Engineer: The target is a host attachment protein from Pseudomonadota: MNKIWVLVANQAEAQFYACKRLPGKLVPTGALINEEGAAHARDLISDAPGRVHDRTGNARHMMEPDTAVKVEIRRRFVKEIVGRLEAAHQRRDFDELVVLAAPAVLGVIRKTMTSGLAKTVIREMPKDLIGQSLDKIEAQLKREFELV

The starting antibody Fv is: VH: QVQLPESGPRLVKPSETLSLTCSVSGESISNRYYLWTWIRQHPGKGLEWIGNINSSGSTNYSPSLKTRLTISIDTSKNQFYLRLNSATAADTAVYYCARAPGYSSGVLYFGEGMSVWGQGTTVTVSS VL: DIVMTQSPLSLPVTPGEPASISCRSSQSLQLLPNVHFLDWYLQKPGQSPQLLIYLASSRASGVPDRFSGSGSGTYFTLKISRVEAEDVGVYYCMQNPQNPLTFGQGTKVEIK

Structure prediction before any mutation:
Amino acid sequence: MNKIWVLVANQAEAQFYACKRLPGKLVPTGALINEEGAAHARDLISDAPGRVHDRTGNARHMMEPDTAVKVEIRRRFVKEIVGRLEAAHQRRDFDELVVLAAPAVLGVIRKTMTSGLAKTVIREMPKDLIGQSLDKIEAQLKREFELV
Amino acid sequence: QVQLPESGPRLVKPSETLSLTCSVSGESISNRYYLWTWIRQHPGKGLEWIGNINSSGSTNYSPSLKTRLTISIDTSKNQFYLRLNSATAADTAVYYCARAPGYSSGVLYFGEGMSVWGQGTTVTVSS
Amino acid sequence: DIVMTQSPLSLPVTPGEPASISCRSSQSLQLLPNVHFLDWYLQKPGQSPQLLIYLASSRASGVPDRFSGSGSGTYFTLKISRVEAEDVGVYYCMQNPQNPLTFGQGTKVEIK
Repeated sequence: MNKIWVLVANQAEAQFYACKRLPGKLVPTGALINEEGAAHARDLISDAPGRVHDRTGNARHMMEPDTAVKVEIRRRFVKEIVGRLEAAHQRRDFDELVVLAAPAVLGVIRKTMTSGLAKTVIREMPKDLIGQSLDKIEAQLKREFELV
Repeated sequence: QVQLPESGPRLVKPSETLSLTCSVSGESISNRYYLWTWIRQHPGKGLEWIGNINSSGSTNYSPSLKTRLTISIDTSKNQFYLRLNSATAADTAVYYCARAPGYSSGVLYFGEGMSVWGQGTTVTVSS
Repeated sequence: DIVMTQSPLSLPVTPGEPASISCRSSQSLQLLPNVHFLDWYLQKPGQSPQLLIYLASSRASGVPDRFSGSGSGTYFTLKISRVEAEDVGVYYCMQNPQNPLTFGQGTKVEIK
């Protein structure tokens, strides 16, 4: 029985889901939040468990970086996404991967994956579905896999 | 297979320091994806989180224990430690170490919880 | 601190029947859309705790299908569709959005 994971990502957030089949119900298996790329996300996660509160007075001016800094922030975040996928794949948590990501993020994901991880990808969609309910994400996947 | 045996003295006298070691095998403690965690369970009671440490030595402590508590890590020995100063009878418990999901600076991770636990070690604080 | 309140605290069961345990939190455990930061643990007699459910609804590796988790916000439920003798022990919910991490009081499940 092939295990399927679905990645939903943009520059600020990544969400990992498992499912038994596509189309089907999605069950969350993890999430990443990019503190560098989403200033308002810090207000949502300041009390998150396991968060290291290393510094009060951390840089209050990390907002609105220039284009070169935004590219580097995206690259670092994608490296974390791919590293988590590599680790999960090595643990055999999934055999097949579907990627739903904002176009710029999807492009960097493709460049960052090892060939082994890339072989697990059965479908990619350049869509930013962060912020959408599970029902809407499931509906998007249903449309994609029913058109086959 | 990852294992987390706890070790240390089973009997501690009041006012002395409770010291425990968690030895990690089957995985590097330097793995930045994990937090190395101490949990305890008083006789006949539920579970209490004590604190954690990441591979860089950054810690979070339970507020109720913070003034007496030190958690430390030695990556060369693949071990992390619990020290609880000024022990009292109220510190009598089974002590567990556990592996929890962690994160790197700048990116927060949430996922599978404490999936690997030690077998627990009973520490009694009495005269 | 987030207070976790379990109900019931004692749950005698007959093998083959369903069981349900609830957990309430004093604050919402939903920090992100679609993600609820609530774990369930089982401590069998004489054993270390073991993870059953994470993120409210996701079964940990090796956990049988008869275990399911649900809920959102401040109210969560663990269900066992058909209790087996090996399911006896104390069940704990735990919140992980906020330090200190806190557990419910435990629900002792035992055979009648």

How does it sit?

Analyst: All structures and binding outcomes here are computed, not measured. Numbering is sequential along the antibody's heavy chain (HC), its light chain (LC) and the target. HC CDR-H3 pairs backbones with target Ala31, Ile33 and Glu35 and reaches the helix bearing Glu80 and Arg84. LC CDR-L1 meets target Gln15, Tyr17 and the stretch from Gln132 to Leu134.

Engineer: HC Asn60 grazes target Gly50. What consequence does serine in its place have?

Analyst: Essentially none is predicted, so the start remains the current lead. Serine hydrogen-bonds to the backbone of target Asp47 and touches Pro49, without evident benefit.

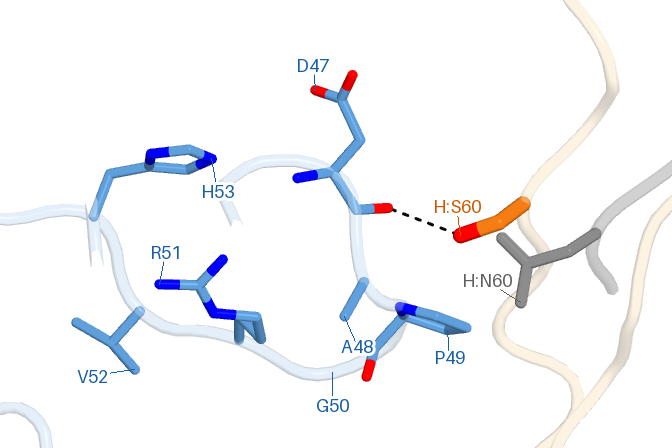
Serine (orange) in place of HC Asn60 (gray), with target Asp47, Pro49 and Gly50 (blue). Throughout, dashed lines are the polar contacts of just the one model drawn; only those that persist from model to model count as bonds in the text.

Engineer: HC Tyr109 rests against target Leu32 and Arg84. Valine in its place: keep, cut or indifferent?

Analyst: Cut; predicted binding worsens. Valine reaches only Leu32, and HC Gly102 loses its backbone hydrogen bond to Arg84. The ring probably helps position that arginine.

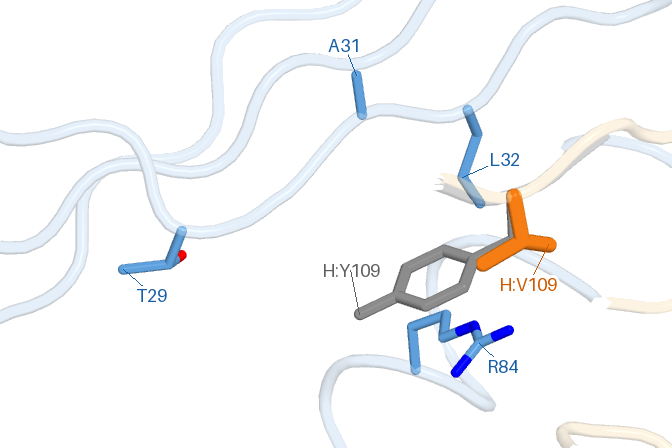
Valine in place of HC Tyr109, with target Leu32 and Arg84.

Engineer: HC Arg32 forms a salt bridge with target Glu80. How would tyrosine there change engagement?

Analyst: Modelled engagement is about the same, so arginine stays. The bridge disappears, perhaps offset by new LC contacts with target Gly30 and Gly131.

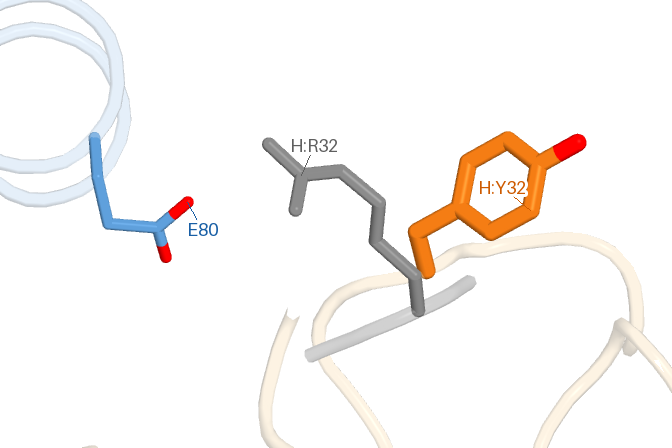
Tyrosine in place of HC Arg32, with target Glu80.

Engineer: LC Leu32 lies against target Glu13 and Ile33. Characterise the effect of alanine there.

Analyst: Neutral in the prediction, and not adopted. Alanine only skims target Glu13 and Gln15, but LC Pro33 and Val35 gain contacts that may compensate.

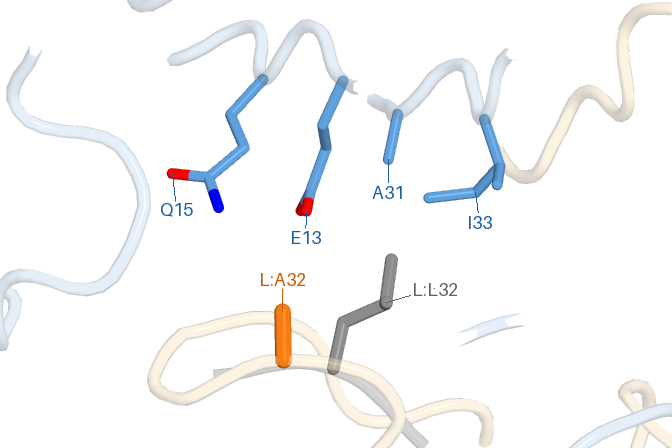
Alanine in place of LC Leu32, with target Glu13, Gln15 and Ile33.

Engineer: Take arginine in place of HC Tyr33, glutamine in place of LC Asn34 and lysine in place of LC Tyr54. The tyrosines touch target Arg84 and Thr29 respectively; the asparagine hydrogen-bonds to target Tyr17 and the Gln132 and Leu134 backbones. Does this variant bind more tightly?

Analyst: No, it is predicted to bind far less tightly and is dropped. No reliable pose emerges, so contacts cannot single out a cause.

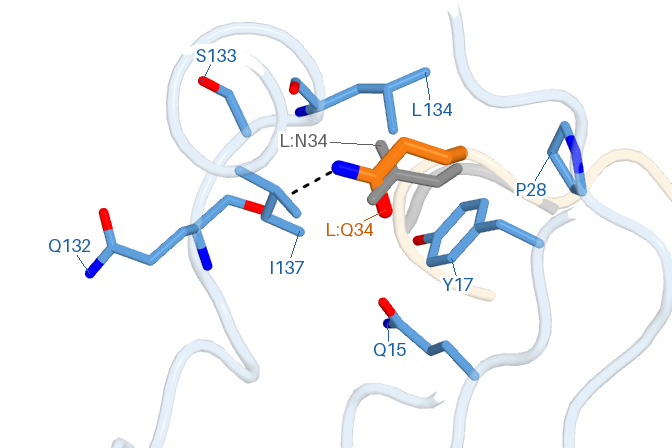
Glutamine in place of LC Asn34, with target Tyr17, Gln132 and Leu134.

Engineer: On the HC, consider lysine in place of Arg32, tyrosine in place of Asn54 and proline in place of Ser104. Arg32 and Ser104 engage target Glu80; Asn54 has no stable partner. Does this reduce affinity?

Analyst: Yes, expected affinity falls, so none is kept. The tyrosine hydrogen-bonds to target Gly50's backbone, and HC Tyr33 to Glu80. However, lysine only grazes Glu80, proline loses it, and HC Gly102 releases target Arg84. Those losses may outweigh the gains.

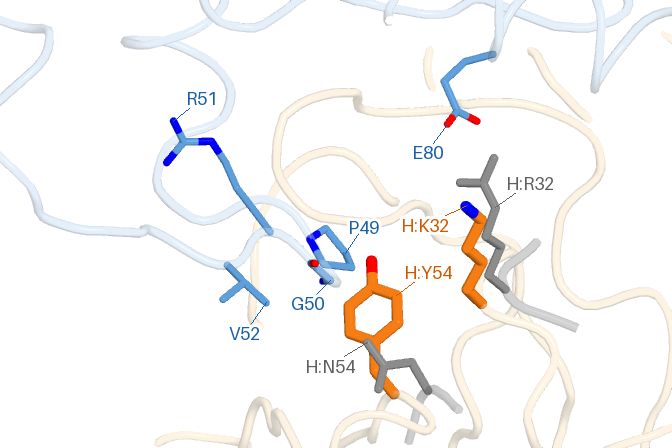
Tyrosine in place of HC Asn54 and lysine in place of HC Arg32, with target Gly50 and Glu80.

Engineer: LC Pro33's backbone hydrogen-bonds to target Gln15. What does lysine there do to binding?

Analyst: Predicted binding becomes stronger, making this the current lead. Lysine retains the bond and lies along target Gly131, Gln132 and Ser133, probably because its long side chain can follow that loop.

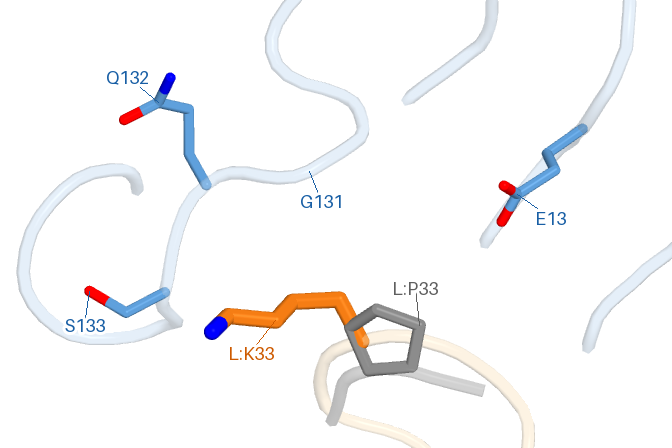
Lysine in place of LC Pro33, with target Gly131, Gln132 and Ser133.

Engineer: HC Ser58 makes no lasting target contact. Your call on threonine there?

Analyst: Indifferent; computed binding is flat, and serine stays. Threonine finds no partner either.

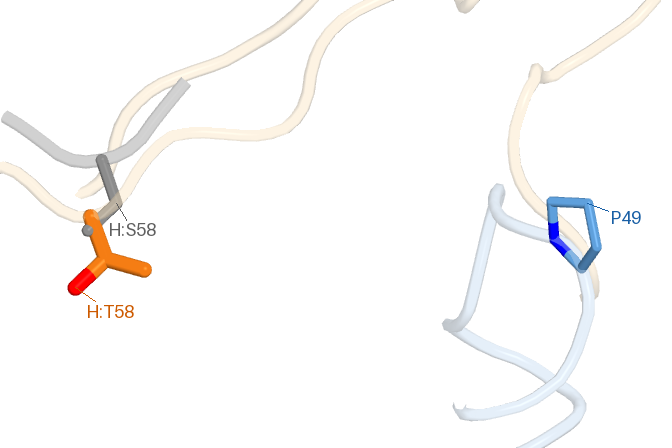
Threonine in place of HC Ser58, with target Pro49.

Engineer: HC Val107 nestles against target Leu32, Phe77 and Glu80, HC Tyr109 covers target Leu32 and Arg84, and HC Phe110 pairs backbones with target Ala31. How would threonine, glutamate and aspartate in their respective places change engagement?

Analyst: They greatly weaken modelled engagement and are discarded. The pose is uncertain, but polar and charged groups plausibly suit this largely hydrophobic patch poorly.

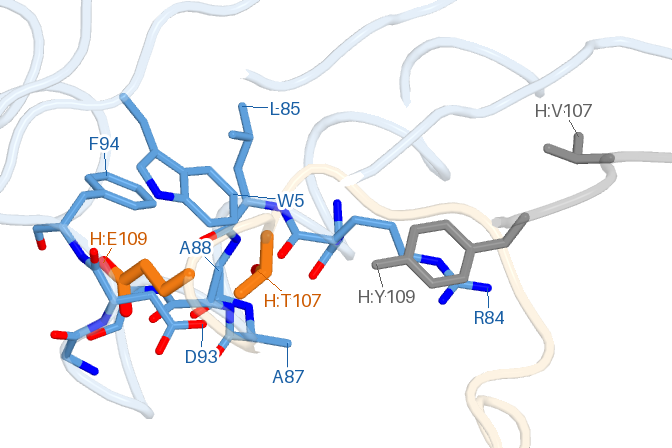
Threonine and glutamate in place of HC Val107 and Tyr109, overlaid on the earlier pose, with target Arg84 and Ala87.

Engineer: LC Asn34 hydrogen-bonds to the backbone of target Gln132 and Leu134. How would you characterise leucine there?

Analyst: Very unfavourable: predicted binding suffers badly, so asparagine stays. Leucine touches Leu134, but its side chain cannot make those bonds, the likely problem. LC Lys33 also loses target Gln15, Gln132 and Ser133, while gaining a bond to Gly131's backbone.

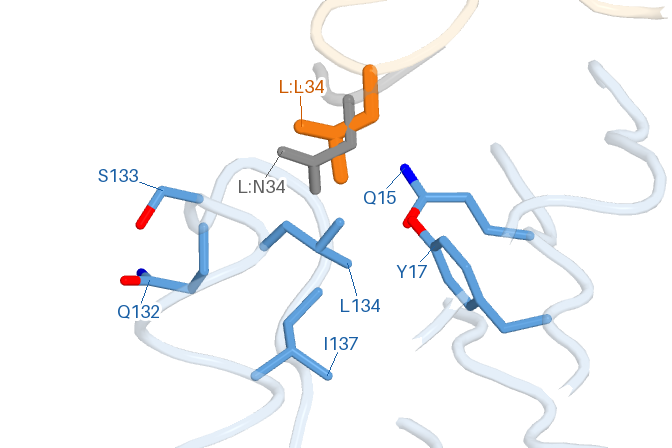
Leucine in place of LC Asn34, with target Gln132, Ser133 and Leu134.

Engineer: HC Asn60 now brushes target Asp47. Does a leucine variant bind more tightly than the current lead?

Analyst: No, about as tightly by prediction, and it is not adopted. Leucine makes no stable contact; as with serine, the position seems to matter little.

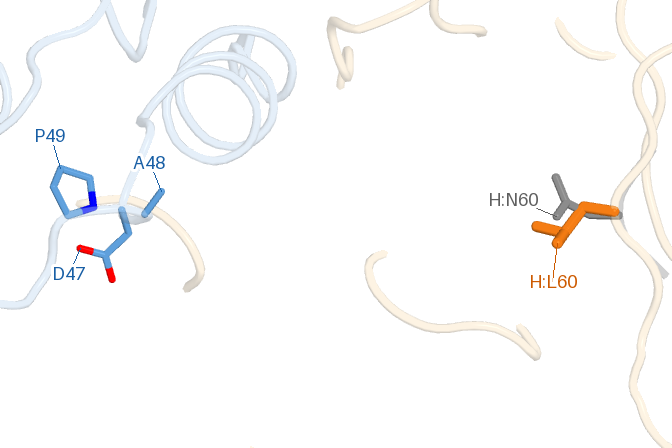
Leucine in place of HC Asn60, with target Asp47 and Pro49.

Engineer: LC Val35 just reaches target Ala31. Does isoleucine there reduce affinity?

Analyst: No, it raises predicted affinity and joins the current lead. Isoleucine contacts target Gln15, Tyr17 and Pro28, so its extra carbon probably fills space over these strands.

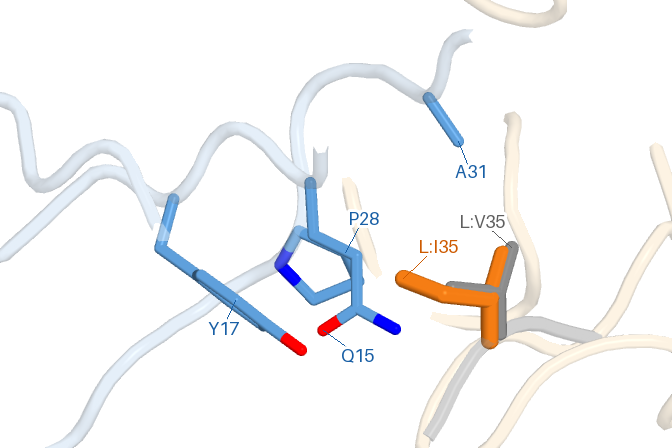
Isoleucine in place of LC Val35, with target Gln15, Tyr17, Pro28 and Ala31.

Engineer: HC Leu108 pairs backbones with target Ile33 and touches Glu35; LC Asn34 holds the backbone of target Gln132 and Leu134. What follows from isoleucine and methionine in their respective places?

Analyst: Predicted binding becomes far weaker; neither is kept. Isoleucine preserves its position's contacts. Methionine touches target Ser133 and Leu134 without the hydrogen bonds, and LC Lys33 again loses contacts. The resemblance to leucine at LC position 34 implicates methionine, though it is not isolated.

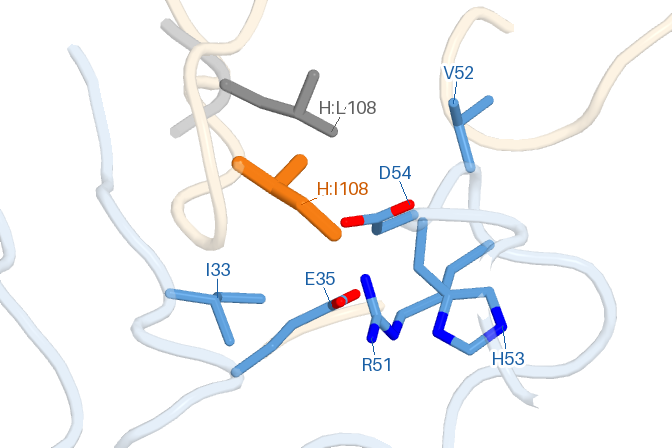
Isoleucine in place of HC Leu108, with target Ile33 and Glu35.

Engineer: HC Tyr33 leans on target Gly83 and Arg84. Arginine there, alone: keep, cut or indifferent?

Analyst: Indifferent; expected binding is flat, so the current lead stands. Arginine keeps both contacts, apparently tolerating Arg84's like charge.

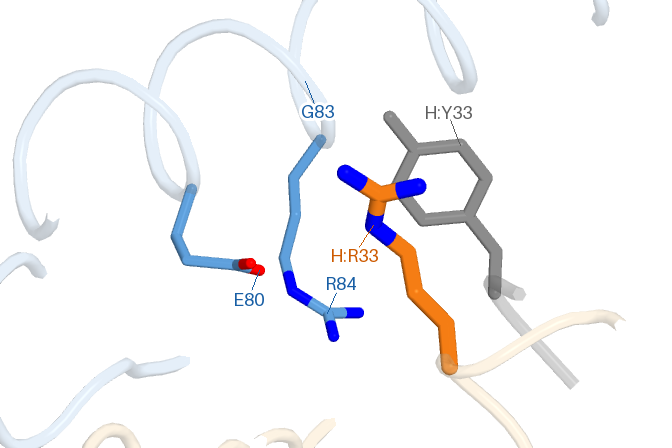
Arginine in place of HC Tyr33, with target Gly83 and Arg84.

Engineer: LC Leu32 touches target Glu13 and Ile33, while LC Phe37 has no regular target contact. How would isoleucine and alanine in their respective places change engagement?

Analyst: They strengthen modelled engagement, and both enter the current lead. Isoleucine adds target Gln15, while LC Ile35 trades Gln15 for target Ala31. Alanine has no steady contact but may let the loop settle differently. Neither can be credited alone.

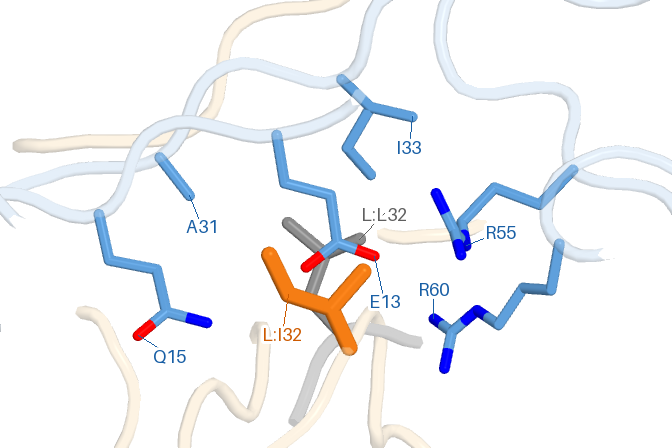
Isoleucine in place of LC Leu32, with target Glu13, Gln15 and Ile33.

Engineer: Characterise arginine in place of HC Tyr33, serine in place of HC Tyr103 and leucine in place of LC Ile32. Tyr33 touches target Gly83 and Arg84, Tyr103 grazes Arg84, and Ile32 meets target Glu13, Gln15 and Ile33.

Analyst: Favourable: predicted binding improves, and all are kept. Arginine sits against Arg84 despite their like charges, and serine grazes it. Leucine gives up Gln15, which LC Ile35 regains. These contacts do not explain the gain.

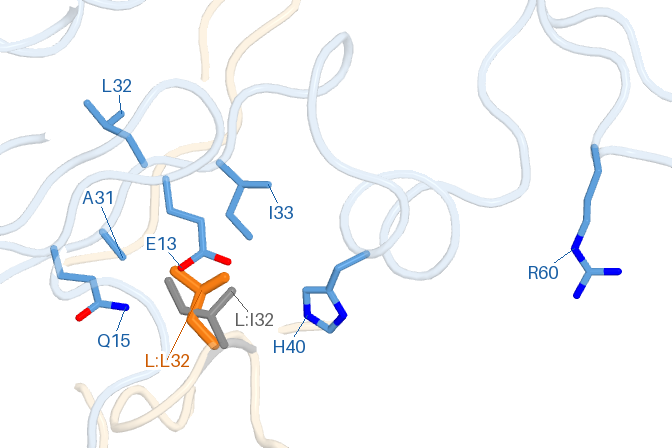
Leucine in place of LC Ile32, with target Glu13, Gln15 and Ile33.

Engineer: Which design is best overall?

Analyst: That variant, with a confidently modelled interface and far better predicted binding than the start. It carries HC Arg33 and Ser103 with LC Lys33, Ile35 and Ala37: VH: QVQLPESGPRLVKPSETLSLTCSVSGESISNRRYLWTWIRQHPGKGLEWIGNINSSGSTNYSPSLKTRLTISIDTSKNQFYLRLNSATAADTAVYYCARAPGSSSGVLYFGEGMSVWGQGTTVTVSS VL: DIVMTQSPLSLPVTPGEPASISCRSSQSLQLLKNIHALDWYLQKPGQSPQLLIYLASSRASGVPDRFSGSGSGTYFTLKISRVEAEDVGVYYCMQNPQNPLTFGQGTKVEIK

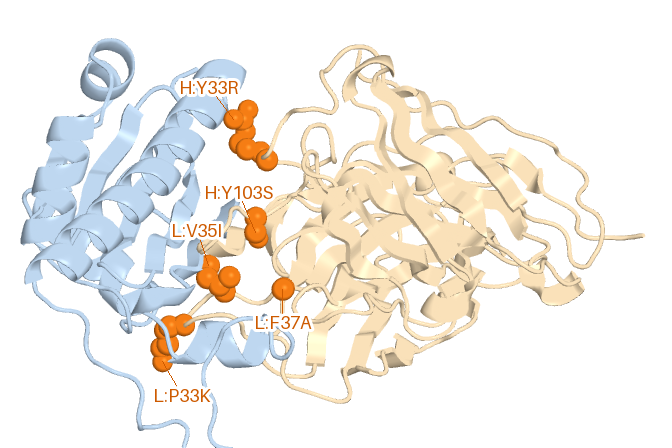
The final complex, with the target pale blue, the binder pale orange and side chains differing from the start as orange spheres.

Engineer: What does this target want from a binder?

Analyst: The predictions favour two anchors. In HC CDR-H3, keep the backbone pairing along target Ala31 to Glu35, hydrophobic side chains at HC 107 and 110, and HC Tyr109's ring over target Leu32 and Arg84. HC Ser104's bond to target Glu80 is probably worth preserving too.

In LC CDR-L1, they favour a long lysine at 33 along the target loop, asparagine at 34 to bond with its backbone, and isoleucine at 35 against the strands. HC 58 and 60 appear to offer little. Avoid shrinking HC Tyr109 to valine, making the hydrophobic CDR-H3 residues polar or acidic together, or trading LC Asn34's hydrogen bonds for hydrophobic bulk.